Client: The target is a bacterial DUF3846 domain-containing protein.

Target sequence: MIKVTNLQEMNRIENGSLQMHIQKKAEAMMQEYQVENMDDIGCFVILEKEEFACVPMNELEFVEVLEIGAESYLHGVRIIDESCGEDIYLPVEVVRC

Starting minibinder: SSRRERRQRRNVEMILKILRTRNPNVVKVMGPRMLDYLAEEDVSVSVLREILGEWGELVEESGDPELISYYESLERIIARKAQ

Predicted structure:
């Protein structure tokens, strides 16, 4: 498990192509939400498939498949439904398949 | 409720999206969750047969025993719901 909470921590991601992808996504989110700090959009958690245990589909918002070299990653958002009719999102999870 | 219906539609679309990647490794990671979901939710038999068709194409391409096992589980789910 690798947790990335700011742009400086992107160097914790050993796969350079994955790192670039996640950094671009974080920067795009910062621009979309008009924030200057990555911690205002949340964080990214890179998981091995064994660490991506038994999360039910009702707790996932979306799944994107990223093909990076010979590897495939699942990119999704875990949902915490703590309000009436509103979803609250956990950090973006990136799972190596 | 309309929230439950929106989430169900979203989840069915996610399942189909995953299957249509034709990526065996991704489907094996998501397989157990997808089966648990399809067994518990009131997804229509028509939609389940569409999902089975997509799964069958992946099985034929890969021949992966784990994917075959998941496919057979989906057949049992459909048979139970269609009675």

Consultant: All structures and outcomes here are computed predictions, not measurements, and real binding may differ.

Client: What does N25K do in the binder's helix 2?

Consultant: It comes out about level in the prediction. N25 only grazes target C97, and lysine just brushes target A70 and C97, while binder M14 loses contact with target F62. The starting sequence remains the working design.

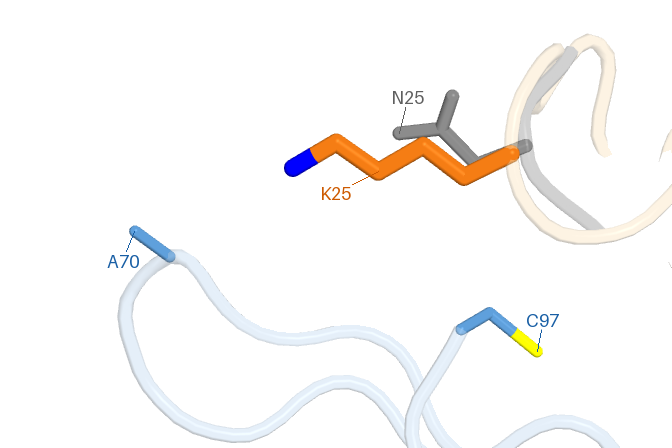
N25K near target A70 and C97, with the old side chain gray, the new one orange and target residues blue. In every panel, a dashed line is a polar contact in that particular model; the text follows the consensus of the predictions, so the two can differ.

Client: And I15V, in helix 1?

Consultant: The predicted effect is neutral, so I15 stays. Both side chains rest against target M57, suggesting that a slightly smaller hydrophobic group serves equally well.

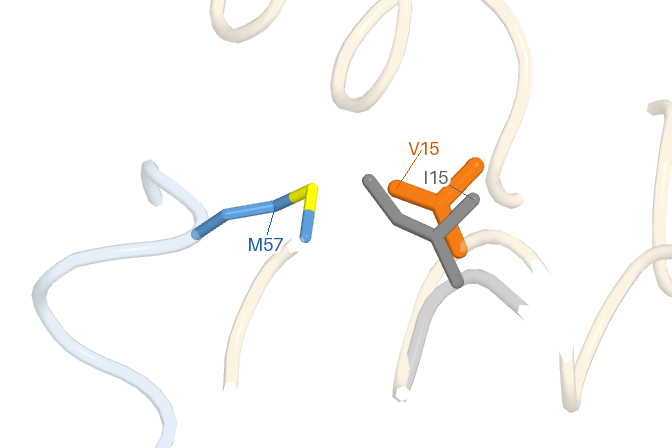
I15V beside target M57.

Client: How does R10N fare in the same helix?

Consultant: Predicted binding is essentially unchanged. Neither arginine nor asparagine holds a lasting contact with the target in this pose, and R10 stays.

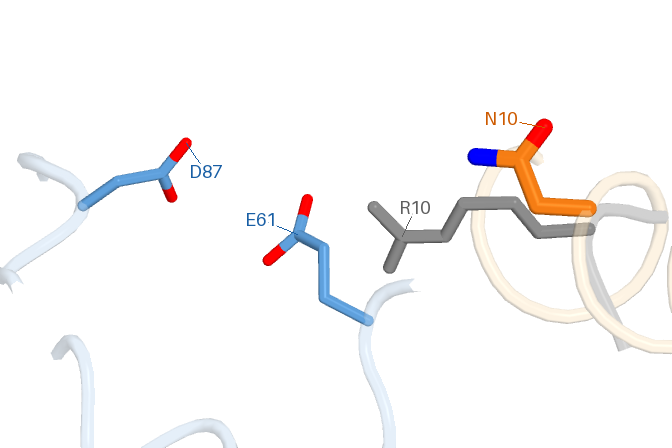
R10N with target E61 and D87.

Client: What about R3K, near the N-terminus?

Consultant: This variant is expected to bind about as well, and is not adopted. R3 only skims target D81 and G85, so little seems lost when lysine makes no persistent contact.

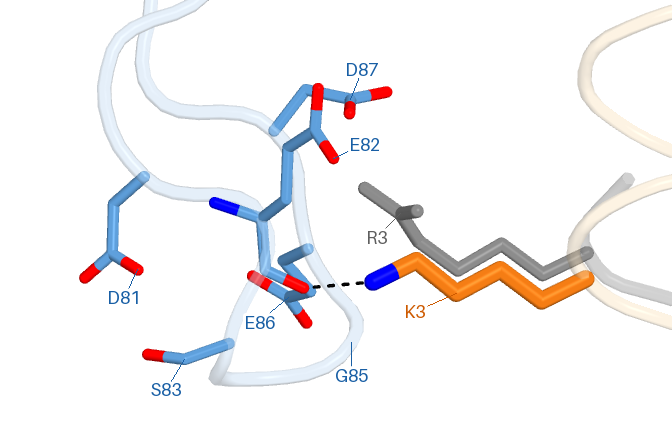
R3K with the target stretch around D81, G85 and D87.

Client: What happens with V26F, in helix 2?

Consultant: It comes out far behind in the prediction. V26 nestles against target V65 and C97, whereas the variant cannot be placed reliably. The ring is probably too bulky for that space, and valine stays.

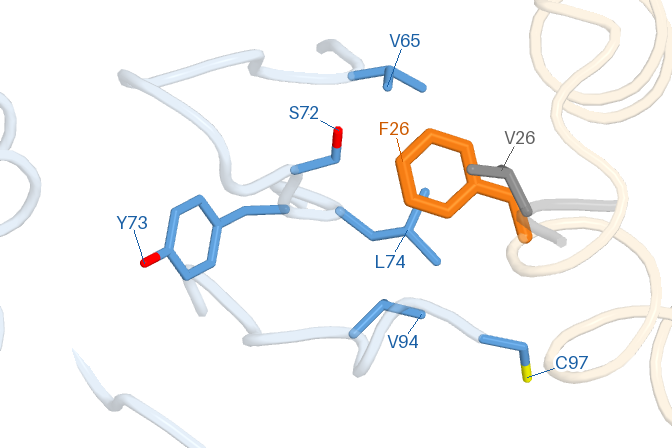
V26F among target V65, S72, L74, V94 and C97.

Client: And Y37R, further along that helix?

Consultant: The variant is a much poorer predicted binder, so Y37 is kept. Tyrosine lies against target M57, and with arginine no dependable binding arrangement emerges. A charged group is plausibly a poor substitute for a ring covering methionine.

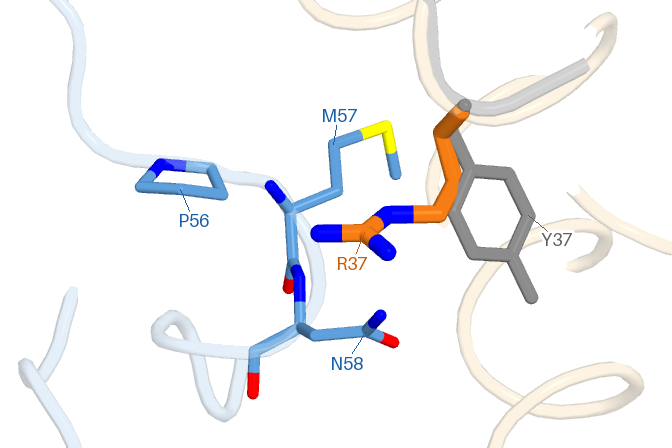
Y37R laid onto the earlier design's pose, with target P56, M57 and N58.

Client: How about V29F, also in helix 2?

Consultant: It is roughly a tie in the prediction, and V29 stays. Phenylalanine keeps valine's contacts with target K49, F52 and C97 and adds V95. Binder R10 gains contact with target I79, but binder K17 loses its hydrogen bond to the target's V63 backbone, so gains and losses may cancel.

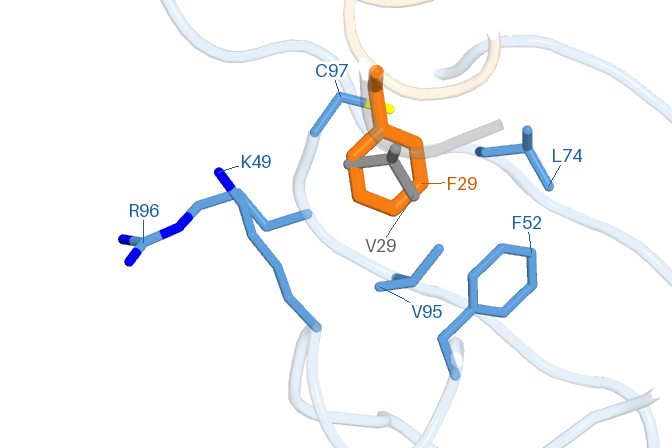
V29F with target K49, F52, V95 and C97.

Client: What does N11L do in helix 1?

Consultant: It comes out far ahead in the prediction and becomes the working design. N11 touches target M57 and hydrogen-bonds to target N58. Leucine gives up that bond and packs against both residues. Covering M57 with a nonpolar side chain is probably worth more than a polar bond that competes with water.

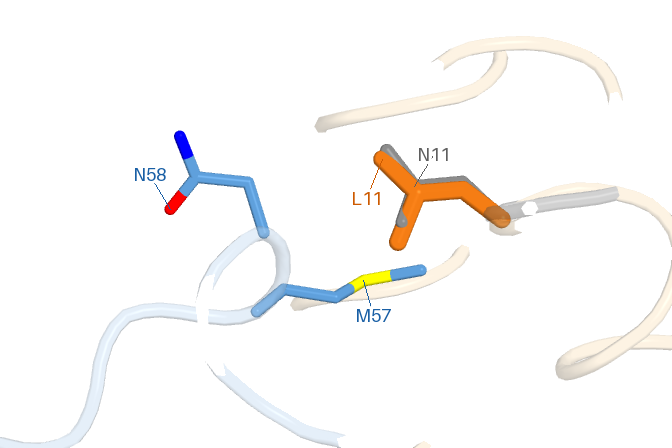
N11L with target M57 and N58, the old binder laid onto the new pose.

Client: With L11 in place, what does R10N do?

Consultant: Now the predicted effect is strongly negative, and R10 stays. In the working design, R10 hydrogen-bonds to the target backbone at N58 and L60. Asparagine, probably too short, holds no contact. The binder shifts, and its K17 loses its hold on target F62 and V63. New contacts, including a salt bridge from binder R3 to target D87, apparently do not compensate. A once harmless change can become costly when the residue joins the interface.

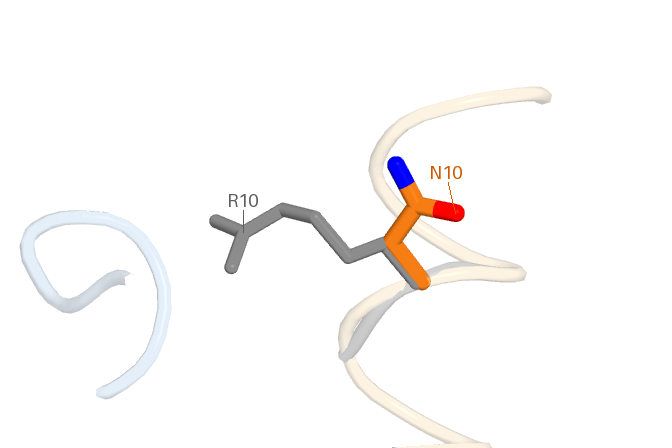
R10N, the old binder laid onto the new pose, with no target residue close enough to draw.

Client: What about R7Q, a helical turn earlier?

Consultant: This variant is expected to be a stronger binder, and the change is carried forward. R7 hardly reaches target N58, while glutamine hydrogen-bonds to its backbone, perhaps because the shorter amide fits the gap. Binder R10 also gains a salt bridge with target E61, and binder P24 meets target V95.

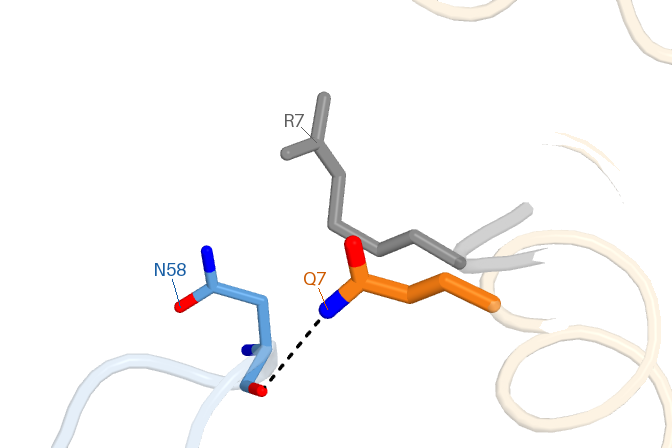
R7Q beside target N58.

Client: And R10M on that background?

Consultant: It falls far behind in the prediction and is dropped. Arginine bonds to the target backbone at N58 and L60 and pairs with target E61, while the methionine variant has no trustworthy pose. Methionine is long but lacks the charge and hydrogen-bond donors, which likely explains the loss.

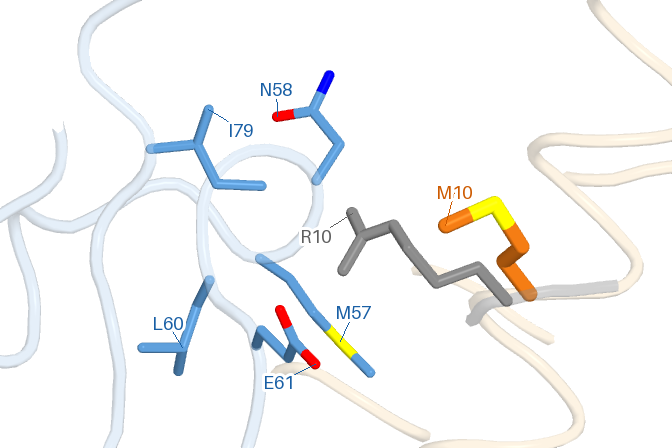
R10M with target M57, N58, L60, E61 and I79.

Client: How does L11K fare?

Consultant: It is expected to be a much weaker binder, so L11 stays. Lysine still lies against target M57 and N58 and even bonds to the target's L60 backbone. However, binder Q7 and R10 lose their bonds to the target backbone. Lysine may compete with R10, whereas leucine supplies packing without disturbing its neighbors.

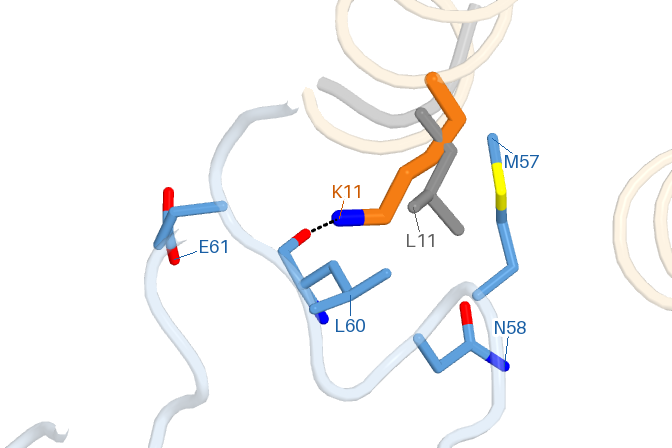
L11K with target M57, N58, L60 and E61.

Client: What about V26I, back in helix 2?

Consultant: The prediction shows no real difference, and V26 remains. Isoleucine keeps the contact with target V65 and adds L74 and V92. The site seems to accept a little more bulk, short of phenylalanine, without rewarding it.

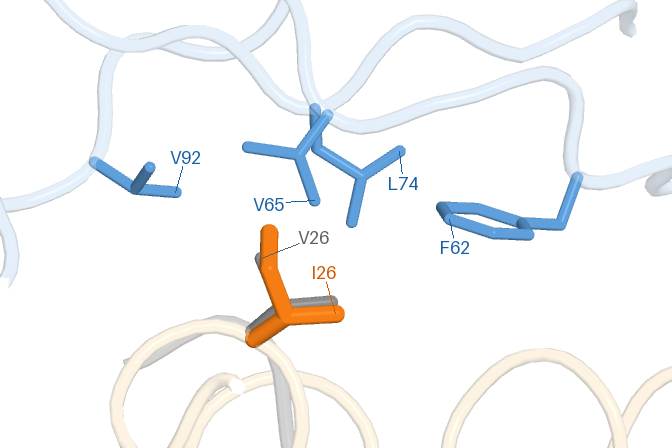
V26I among target F62, V65, L74 and V92.

Client: What does R6L do, early in helix 1?

Consultant: The predicted effect is positive, and L6 joins the working design. Neither residue makes a sustained contact with the target, so the contacts do not explain the gain.

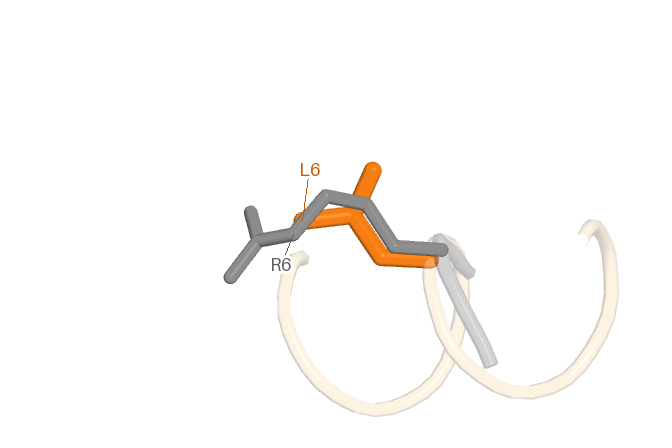
R6L, with no target residue close enough to draw.

Client: And R10L?

Consultant: That gives a far poorer predicted binder, so R10 is retained. Leucine cannot replace arginine's hydrogen bonds to the target backbone at N58 and L60, and the binder's placement becomes uncertain. Together with asparagine and methionine, this suggests that the position needs both reach and hydrogen-bond donors once L11 is present.

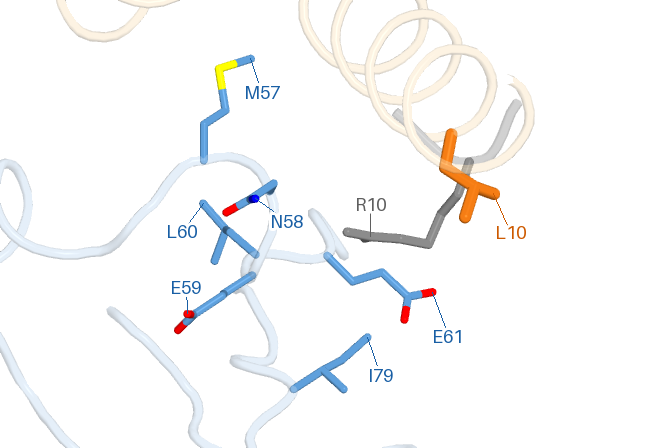
R10L with target M57 through E61, and I79.

Client: How does K17Y do, later in helix 1?

Consultant: It comes out far behind in the prediction, and K17 stays. Lysine lies along target F62 and bonds to the backbone of F62 and V63. Tyrosine instead contacts target V63 and E64 and bonds to the V65 backbone. Despite some new packing elsewhere, binder Q7 and R10 lose their bonds to target N58, and binder M14 leaves target M57. The ring may pull helix 1 out of register.

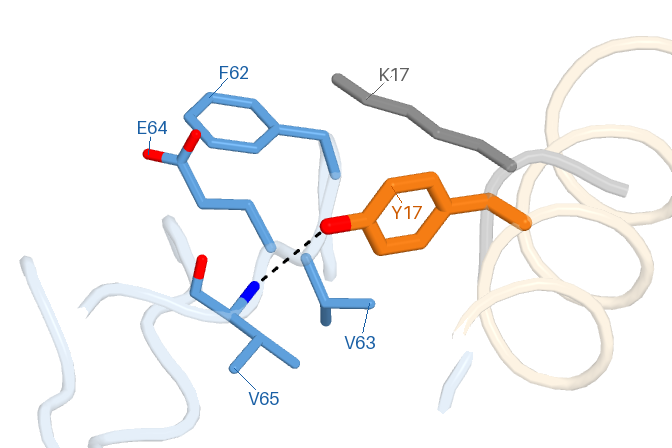
K17Y with target F62, V63, E64 and V65.

Client: Which design is best overall?

Consultant: The one carrying R6L, R7Q and N11L. It is expected to be a much stronger binder than the start, and its interface is predicted with confidence.

Final sequence: SSRRELQQRRLVEMILKILRTRNPNVVKVMGPRMLDYLAEEDVSVSVLREILGEWGELVEESGDPELISYYESLERIIARKAQ

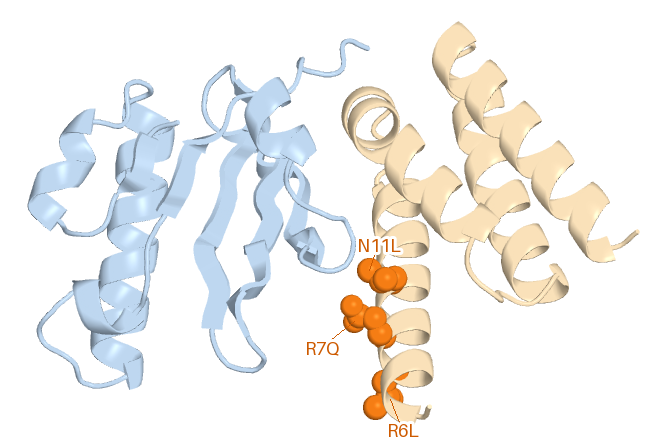
The final complex, with the target pale blue, the binder pale orange and the side chains changed by R6L, R7Q and N11L as orange spheres.

Client: So what does this target want from a binder?

Consultant: The predictions favor hydrophobic cover for target M57, supplied by binder L11, M14, I15, M34 and Y37. Leucine is much preferred to asparagine or lysine at position 11. The nonpolar surface continues with binder M14, I18 and T21 against target F62, binder V26 against target V65, L74 and V92, and binder V29 and M30 against target F52.

They also favor polar side chains that reach the target backbone: binder Q7 to N58, R10 to N58 and L60, K17 to F62 and V63, and R33 to F52 and V55. The roles of positions never varied, such as M14, M30 and R33, rest on modelled contacts alone. Leucine is preferred to arginine at binder position 6, for no evident interface reason.

The changes to avoid in the binder are a bulky ring at 17 or 26, a positive charge at 11 or 37, and the loss of R10 once L11 is present. Extra contacts alone, as with V29F or V26I, bring no predicted gain. The predictions favor packing around target M57 that leaves the backbone hydrogen bonds intact.